# Tuning an antibody Fv against cytochrome c oxidase assembly factor 6 homolog

The target is cytochrome c oxidase assembly factor 6 homolog: MSAPNSKQRQACWGARDELWKCLDLNQDNATTCEKYRKEFEASCPAQWVKYFNKRRDFLKYKEKIEKDGFEPAKEAPKL

The starting Fv, numbered sequentially along each chain (H: heavy, L: light; target residues unprefixed), is: VH: QITLKESGPTLVKPTQTLTLTCTFSGFSVSARFFAASWIRQPPGKALEWLASISYRDRKVYNPSLKSRLTVTKDTSKNQVVLTMTNMDPVDTATYYCARRMNGLFDYWGQGTLVTVSS VL: DIQMTQSPSSLSTSVGDRVTITCRASQDIYNHLAWYQQKPGKAPKLLIYDASTLQSGVASRFSGSGSGTDFTFTISSLQPEDVATYFCQQAFVIELTFGQGTKLEIK

Predicted starting complex, target first:
């Protein structure tokens, strides 16, 4: 995976951080954070968008397992 | 069953630092998806949002006050704490804590009036 | 910073009358607008969110409409217990802002 240049990297990572901040403050609500998702998707190359979305899903899954234990047949909790 | 209660000084002198504590009952500040905010209201005036904090310790501050505000969590006491530096008489207001859900405030404390006067 | 401007700043009307309050956002906030009621000495109470959705336990005489920048809050038939100040609030960005409020009184 090729890295973006320094300016593009800062814009992409900054937009990711704002999206993740919104999601953390608003219970992962996609509609409430739609503005930040659009900015993130516009600021990052498509492969980085895919990577960071998977990264966030993994971190949420890991946190769930550490608190609730492994439940492979159970879907992730929703609000 | 979820209740919030603000505590702290009711009288502060100009230039002093204000520290307010919000104690949650019936809900853990460590719970997944926890988020809370501080909001103030000068007598007879509009509500002004100050700061928010999430269960992952993500924080956001009102940009016009950011240099004066700190919000933290004390998970052992189930509390959220606001610190505001360099108080001035214009900061006289009722200070509320509230639970934040999708940018909305569904549970509020009773509020505490803080008067800033020499 | 998204500014929220309410109109009117106050109004006085009679029991049974239809009350209309407006809120204008300084930019497009889609439907991310809430309405609160605040009685003297009390914390605000959430009435409406997403511009038009009634919060659970809120009387059906309250309603909201609008999208984009222009929003309307309506009380279809004013009751004595509705004397309060009403606030709009945008929830479009994480830095939240409120309207300045509309004080509602009964003649």
């Amino acid at each position: 995976m090729s890295a973006p240049n320094s300016k593009q990297r800062q814009a992409c990572w900054g937009a990711r951080d704002e999206l993740w901040k919104c999601l953390d403050l608003n219970q992962d609500n996609a509609t409430t954070c739609e503005k930040y998702r659009k900015e993130f998707e516009a600021s990052c190359p498509a492969q980085w968008v895919k990577y960071f979305n998977k990264r966030r899903d993994f971190l949420k899954y890991k946190e769930k397992i550490e608190k609730d234990g492994f439940e492979p047949a159970k879907e992730a909790p929703k609000l | 069953q979820i209740t919030l209660k603000e505590s702290g000084p009711t009288l502060v002198k100009p230039t002093q630092t204000l520290t307010l504590t919000c104690t949650f009952s019936g809900f853990s500040v460590s719970a997944r998806f926890f988020a809370a905010s501080w909001i103030r209201q000068p007598p007879g005036k509009a509500l002004e949002w100050l700061a928010s904090i999430s269960y992952r310790d993500r924080k956001v501050y009102n940009p016009s006050l950011k240099s004066r505000l700190t919000v933290t969590k004390d998970t052992s006491k189930n509390q959220v704490v606001l610190t505001m530096t360099n108080m001035d008489p214009v900061d006289t207001a009722t200070y509320y804590c509230a639970r934040r859900m999708n940018g909305l405030f569904d549970y509020w404390g009773q509020g505490t009036l803080v008067t800033v006067s020499s | 910073d998204i500014q929220m401007t309410q109109s009117p700043s106050s109004l006085s009307t009679s029991v049974g009358d239809r009350v209309t309050i407006t809120c204008r956002a300084s930019q497009d906030i889609y439907n991310h607008l809430a309405w609160y009621q605040q009685k003297p000495g009390k914390a605000p109470k959430l009435l409406i969110y997403d511009a038009s959705t009634l919060q659970s336990g809120v009387a059906s005489r309250f309603s909201g409409s609008g999208s984009g920048t222009d929003f309307t809050f309506t009380i279809s038939s004013l009751q004595p217990e509705d004397v309060a100040t009403y606030f709009c609030q945008q929830a479009f960005v994480i830095e939240l802002t409120f309207g300045q409020g509309t004080k509602l009184e009964i003649k």

Nothing here is measured; all structures and binding effects are computational predictions.

## CDR-L3, CDR-H2 and CDR-H3

The first candidate carries L:F92E, at a CDR-L3 phenylalanine resting against the target's Lys35. With this change, the binder likely ranks below the parent sequence, the best design so far. Glutamate still touches Lys35 but forms no salt bridge, while H:Ser54 loses Leu25 and L:His32 loses Thr31. The position probably meets the lysine's hydrocarbon stem, which suits a nonpolar partner.

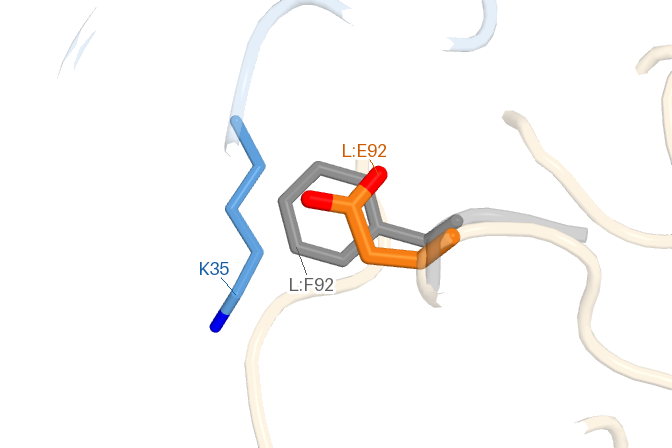
L:F92E beside Lys35, with the old side chain gray, the new one orange and target residues blue. These views use one predicted model apiece and draw its polar contacts as dashes; the description keeps to bonds found in a majority of the models.

H:S52D replaces a CDR-H2 serine that grazes Leu25. Predicted binding moves sharply downward. No reliable pose emerges, so the reason is uncertain, but a carboxylate beside leucine may shed water without gaining a polar partner.

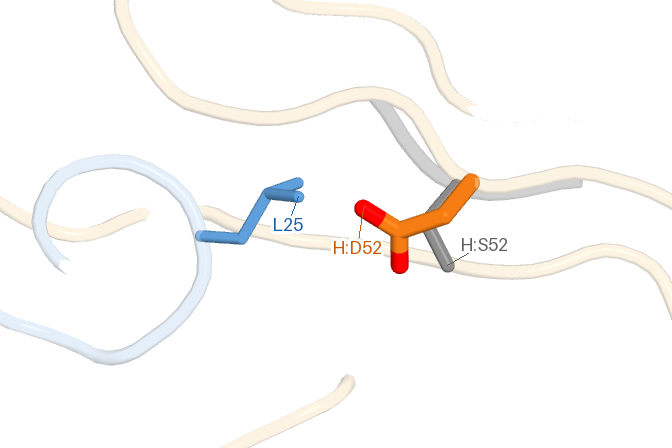
H:S52D near Leu25, with the variant overlaid on the parent's pose.

In CDR-H3, H:N102E changes an asparagine that contacts Asn29 and hydrogen-bonds through its backbone to Gln27. The change seems to diminish predicted affinity greatly. The complex cannot be modelled with confidence; the longer, charged side chain may fit this target loop poorly.

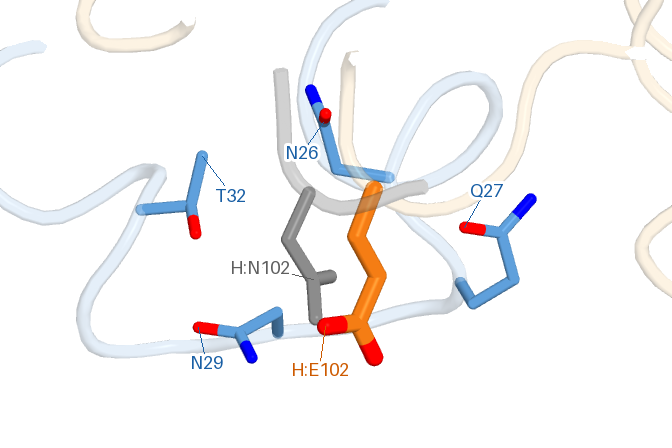
H:N102E with Asn26, Gln27, Asn29 and Thr32.

H:R58Y exchanges a CDR-H2 arginine that forms a salt bridge with Asp24. With tyrosine here, the binder likely ranks below the parent sequence. The ring lies against Lys21 and Asp24, and Leu25 trades its contact with H:Ser54 for one with H:Arg100. Tyrosine may suffer from adding a rigid ring while offering Asp24 no polar bond.

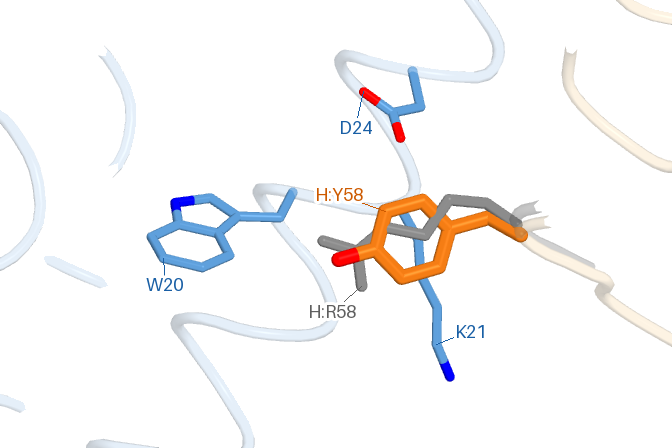
H:R58Y near Trp20, Lys21 and Asp24, with the parent overlaid on the new pose.

## CDR-H1 and the helix around Lys60

H:R32L replaces an arginine that only brushes Lys60 and Lys64. Predicted binding shows no real movement. Leucine is similarly peripheral, skimming Glu63 and Lys67, which suggests that neither side chain contributes much in this pose.

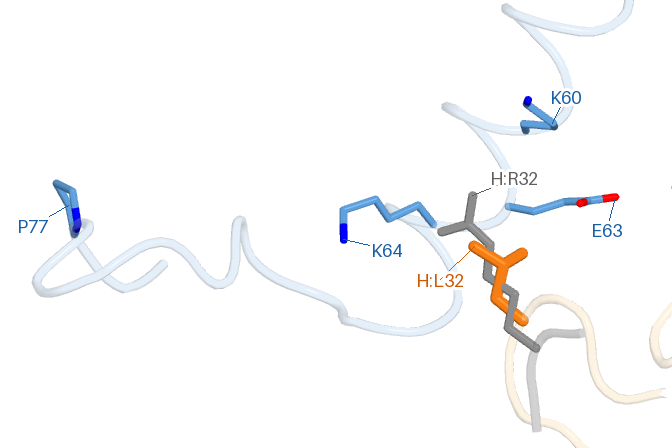
H:R32L with Lys60, Glu63, Lys64 and Pro77.

H:S30A removes the hydroxyl from a serine just within reach of Lys67. It seems to leave computed affinity intact. Alanine keeps the same faint contact, so the hydroxyl is probably dispensable. The starting Fv remains the parent sequence.

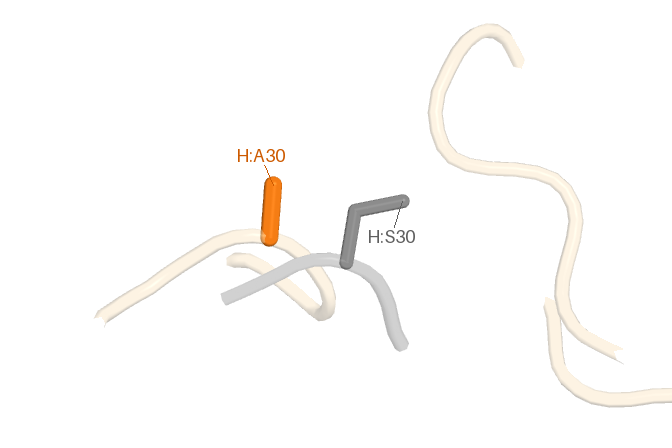
H:S30A, with no target residue close enough to be drawn.

## The heavy chain around Gln27

H:M101Y changes a CDR-H3 methionine lying against Gln27. With this change, the binder likely ranks above the parent sequence, and the candidate takes its place. Tyrosine keeps Gln27 and also reaches Lys78 and Leu79 in the target's C-terminal tail. Elsewhere, H:Ile2 gains Pro77, and H:Phe27 gains Glu75 and Ala76. The broad ring plausibly gives the tail a surface to settle on, drawing it along the heavy chain.

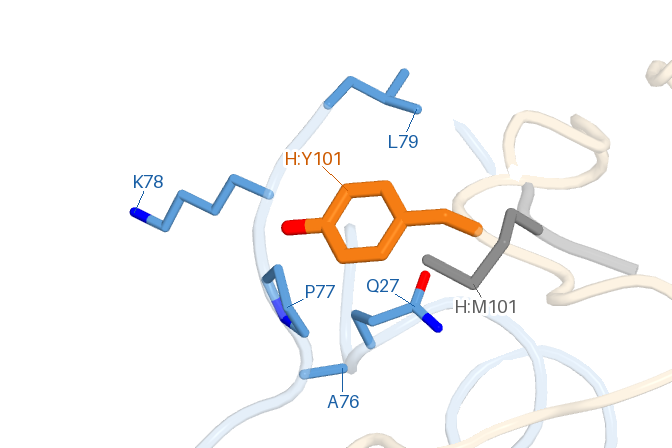
H:M101Y with Gln27, Ala76, Pro77, Lys78 and Leu79.

H:G103R adds a side chain to a CDR-H3 glycine whose backbone hydrogen-bonds to Asn26. The expected direction for binding is steeply downward. There is no trustworthy pose to inspect, but arginine may lack room, or the loop may need a backbone shape that glycine adopts more easily.

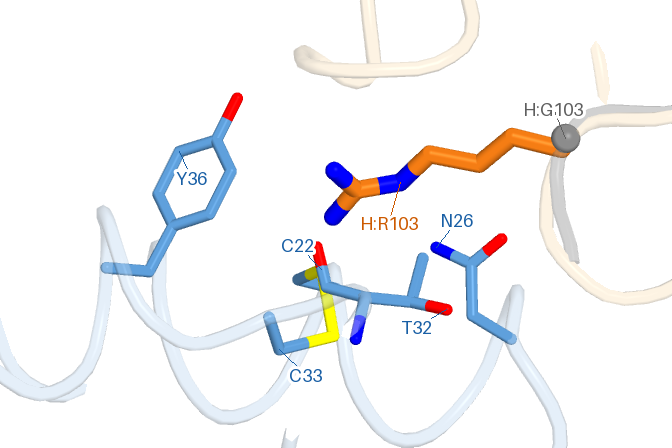
H:G103R overlaid on the parent's pose, with Cys22, Asn26, Thr32, Cys33 and Tyr36.

H:F33G removes a CDR-H1 ring that touches Gln27, Asp28 and Glu75, at a residue whose backbone bonds to Gln27. Modelled affinity seems to stay intact. The backbone bond survives, but the ring's contacts go, H:Phe27 loses Glu75 and Ala76, and H:Leu104 loses Leu79. A new backbone hydrogen bond from H:Ser30 to Lys67 and contact between H:Arg32 and Lys60 may compensate. The change is not kept.

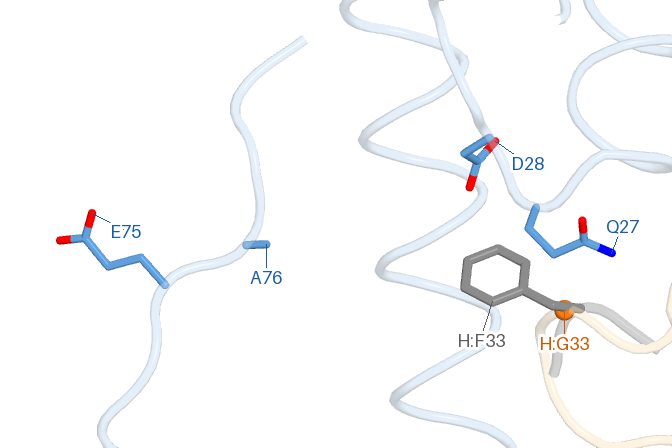
H:F33G with Gln27, Asp28, Glu75 and Ala76.

## CDR-H2 at Asp24

H:R58Y returns, now alongside H:M101Y, where the arginine touches Lys21 as well as pairing with Asp24. This candidate likely ranks below the parent sequence. Tyrosine leans on Trp20 and Lys21 and leaves Asp24 altogether. In both backgrounds, ring contacts appear to be a poor substitute for a polar bond to that aspartate.

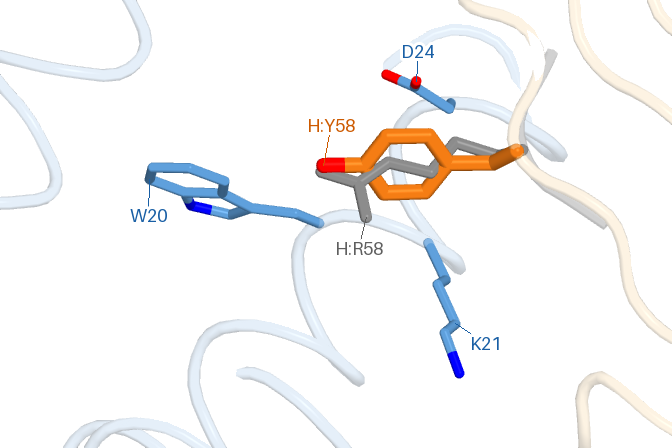
H:R58Y with Trp20, Lys21 and Asp24.

H:S54H enlarges a serine nestled against Asp24 and Leu25. Predicted binding drops by a large margin. Histidine retains Asp24 but loses Leu25, and the salt bridge from H:Arg56 to Asp24 breaks. New hydrogen bonds, from H:Tyr55 to Glu63 and from the H:Ser30 backbone to Lys67, apparently cannot make up for this. The bulkier ring probably shifts the loop on the helix.

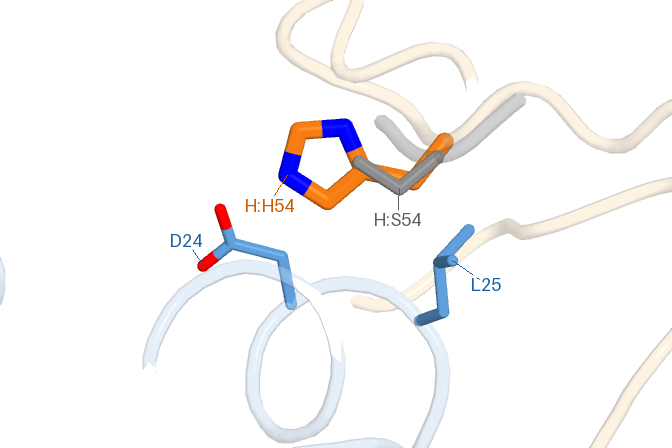
H:S54H beside Asp24 and Leu25.

H:R58S puts a short side chain in place of the arginine that contacts Lys21 and forms a salt bridge with Asp24. The change seems to enhance predicted affinity, and it joins H:M101Y in the parent sequence. Serine touches both residues and hydrogen-bonds to Asp24, while H:Arg99 gains a hydrogen bond to the Lys78 backbone. A salt bridge from this position thus appears unnecessary. A compact hydroxyl may satisfy Asp24 without immobilizing a long side chain or placing positive charge near Lys21.

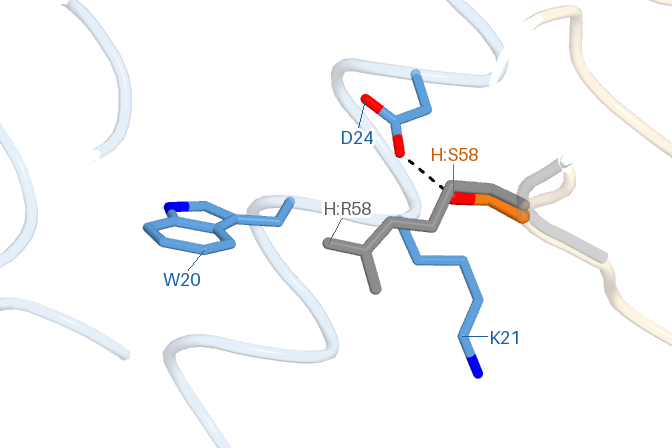
H:R58S with Trp20, Lys21 and Asp24.

## The CDR3 loops at Leu25 and Lys35, and CDR-H1 at the tail

L:F92L swaps the ring resting on Lys35 for a branched hydrocarbon. With leucine, the binder likely ranks alongside the parent sequence, which is retained. The Lys35 contact persists. Taken with the glutamate result, this suggests that nonpolar character matters more here than aromaticity.

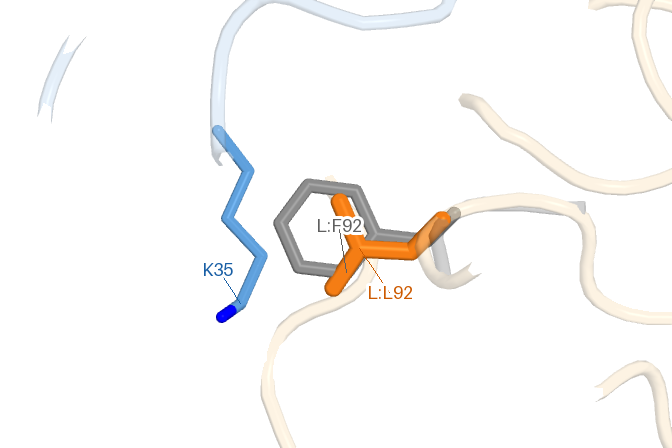
L:F92L beside Lys35.

H:R100H changes a CDR-H3 arginine whose backbone hydrogen-bonds to Gln27. Computed binding moves in neither direction, and arginine stays. Histidine instead lies against Leu25 and bonds to that residue's backbone, apparently an even trade.

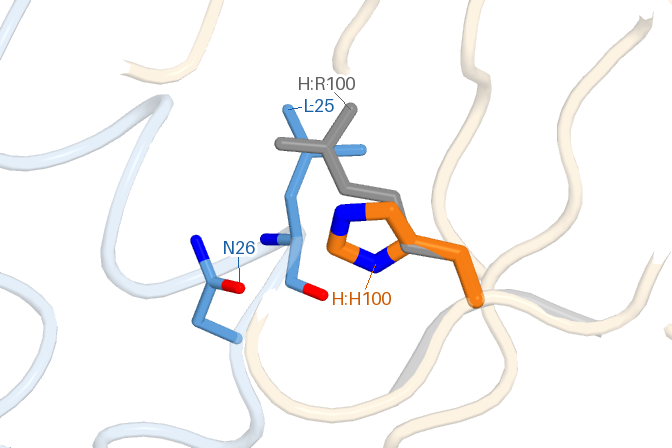
H:R100H with Leu25 and Asn26.

L:I94L moves the branch point of a side chain touching Lys21, Cys22 and Tyr36, at a residue whose backbone also bonds to Tyr36. It seems to leave predicted affinity intact and is not carried forward. Leucine preserves all these contacts and adds Leu25, so either isomer probably fills the site adequately.

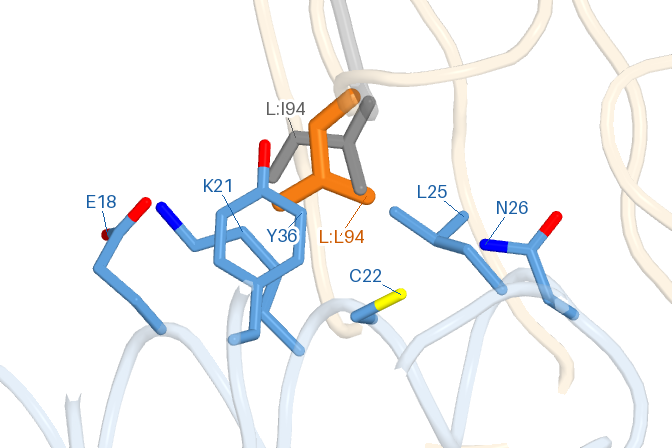
L:I94L with Glu18, Lys21, Cys22, Leu25, Asn26 and Tyr36.

H:F27N replaces the CDR-H1 ring that meets Glu75, Ala76 and Pro77. With asparagine, the binder likely ranks level with the parent sequence, so phenylalanine remains. Asparagine gives up Glu75 but keeps Ala76 and Pro77, suggesting that the tail does not need an aromatic partner at this position.

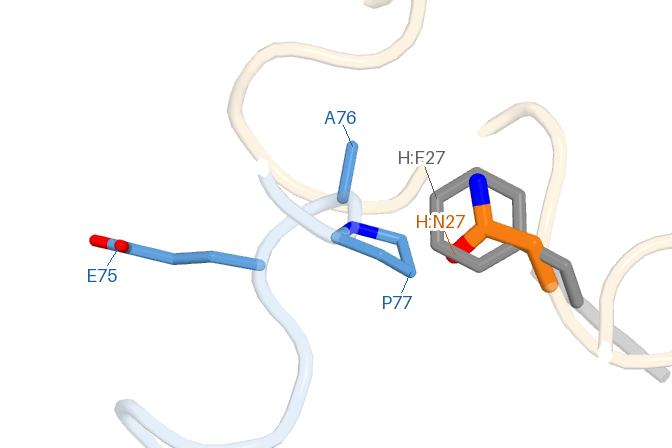
H:F27N with Glu75, Ala76 and Pro77.

## The whole interface

The best design combines H:M101Y and H:R58S and is predicted to bind far better than the start: VH: QITLKESGPTLVKPTQTLTLTCTFSGFSVSARFFAASWIRQPPGKALEWLASISYRDSKVYNPSLKSRLTVTKDTSKNQVVLTMTNMDPVDTATYYCARRYNGLFDYWGQGTLVTVSS VL: DIQMTQSPSSLSTSVGDRVTITCRASQDIYNHLAWYQQKPGKAPKLLIYDASTLQSGVASRFSGSGSGTDFTFTISSLQPEDVATYFCQQAFVIELTFGQGTKLEIK

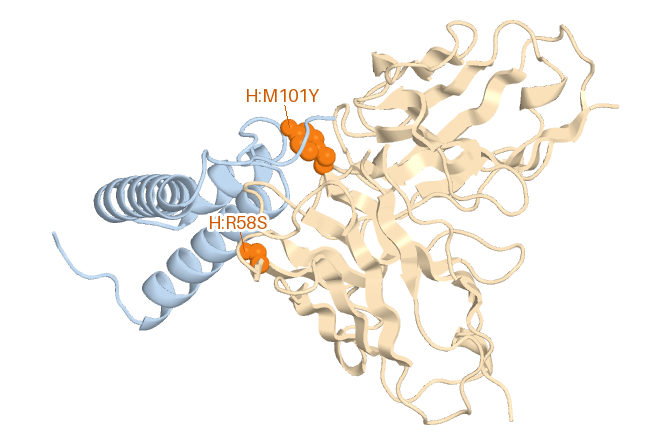
The final complex, with the target pale blue, the binder pale orange and the side chains changed by H:M101Y and H:R58S as orange spheres.

The predictions favor a binder that fits closely around target residues Asp24 to Gln27 and also engages the C-terminal tail. In CDR-H3, backbone hydrogen bonds hold Asn26 and Gln27, with H:Asn102 and H:Gly103 best left in place, while an aromatic H:Tyr101 links Gln27 to Lys78 and Leu79. In CDR-H2, they favor small polar side chains at H:Ser54 and H:Ser58, flanking the salt bridges from H:Arg56 to Asp24 and Glu63. On the light chain, nonpolar residues suit L:92 against Lys35 and L:94 against Cys22 and Tyr36.

The substitutions tried at H:27, H:30, H:32, H:33 and H:100 make little predicted difference. The predictions argue against bulk at H:54, arginine at H:103, tyrosine at H:58, and acidic side chains at H:52, H:102 or L:92, even where a target lysine lies close by.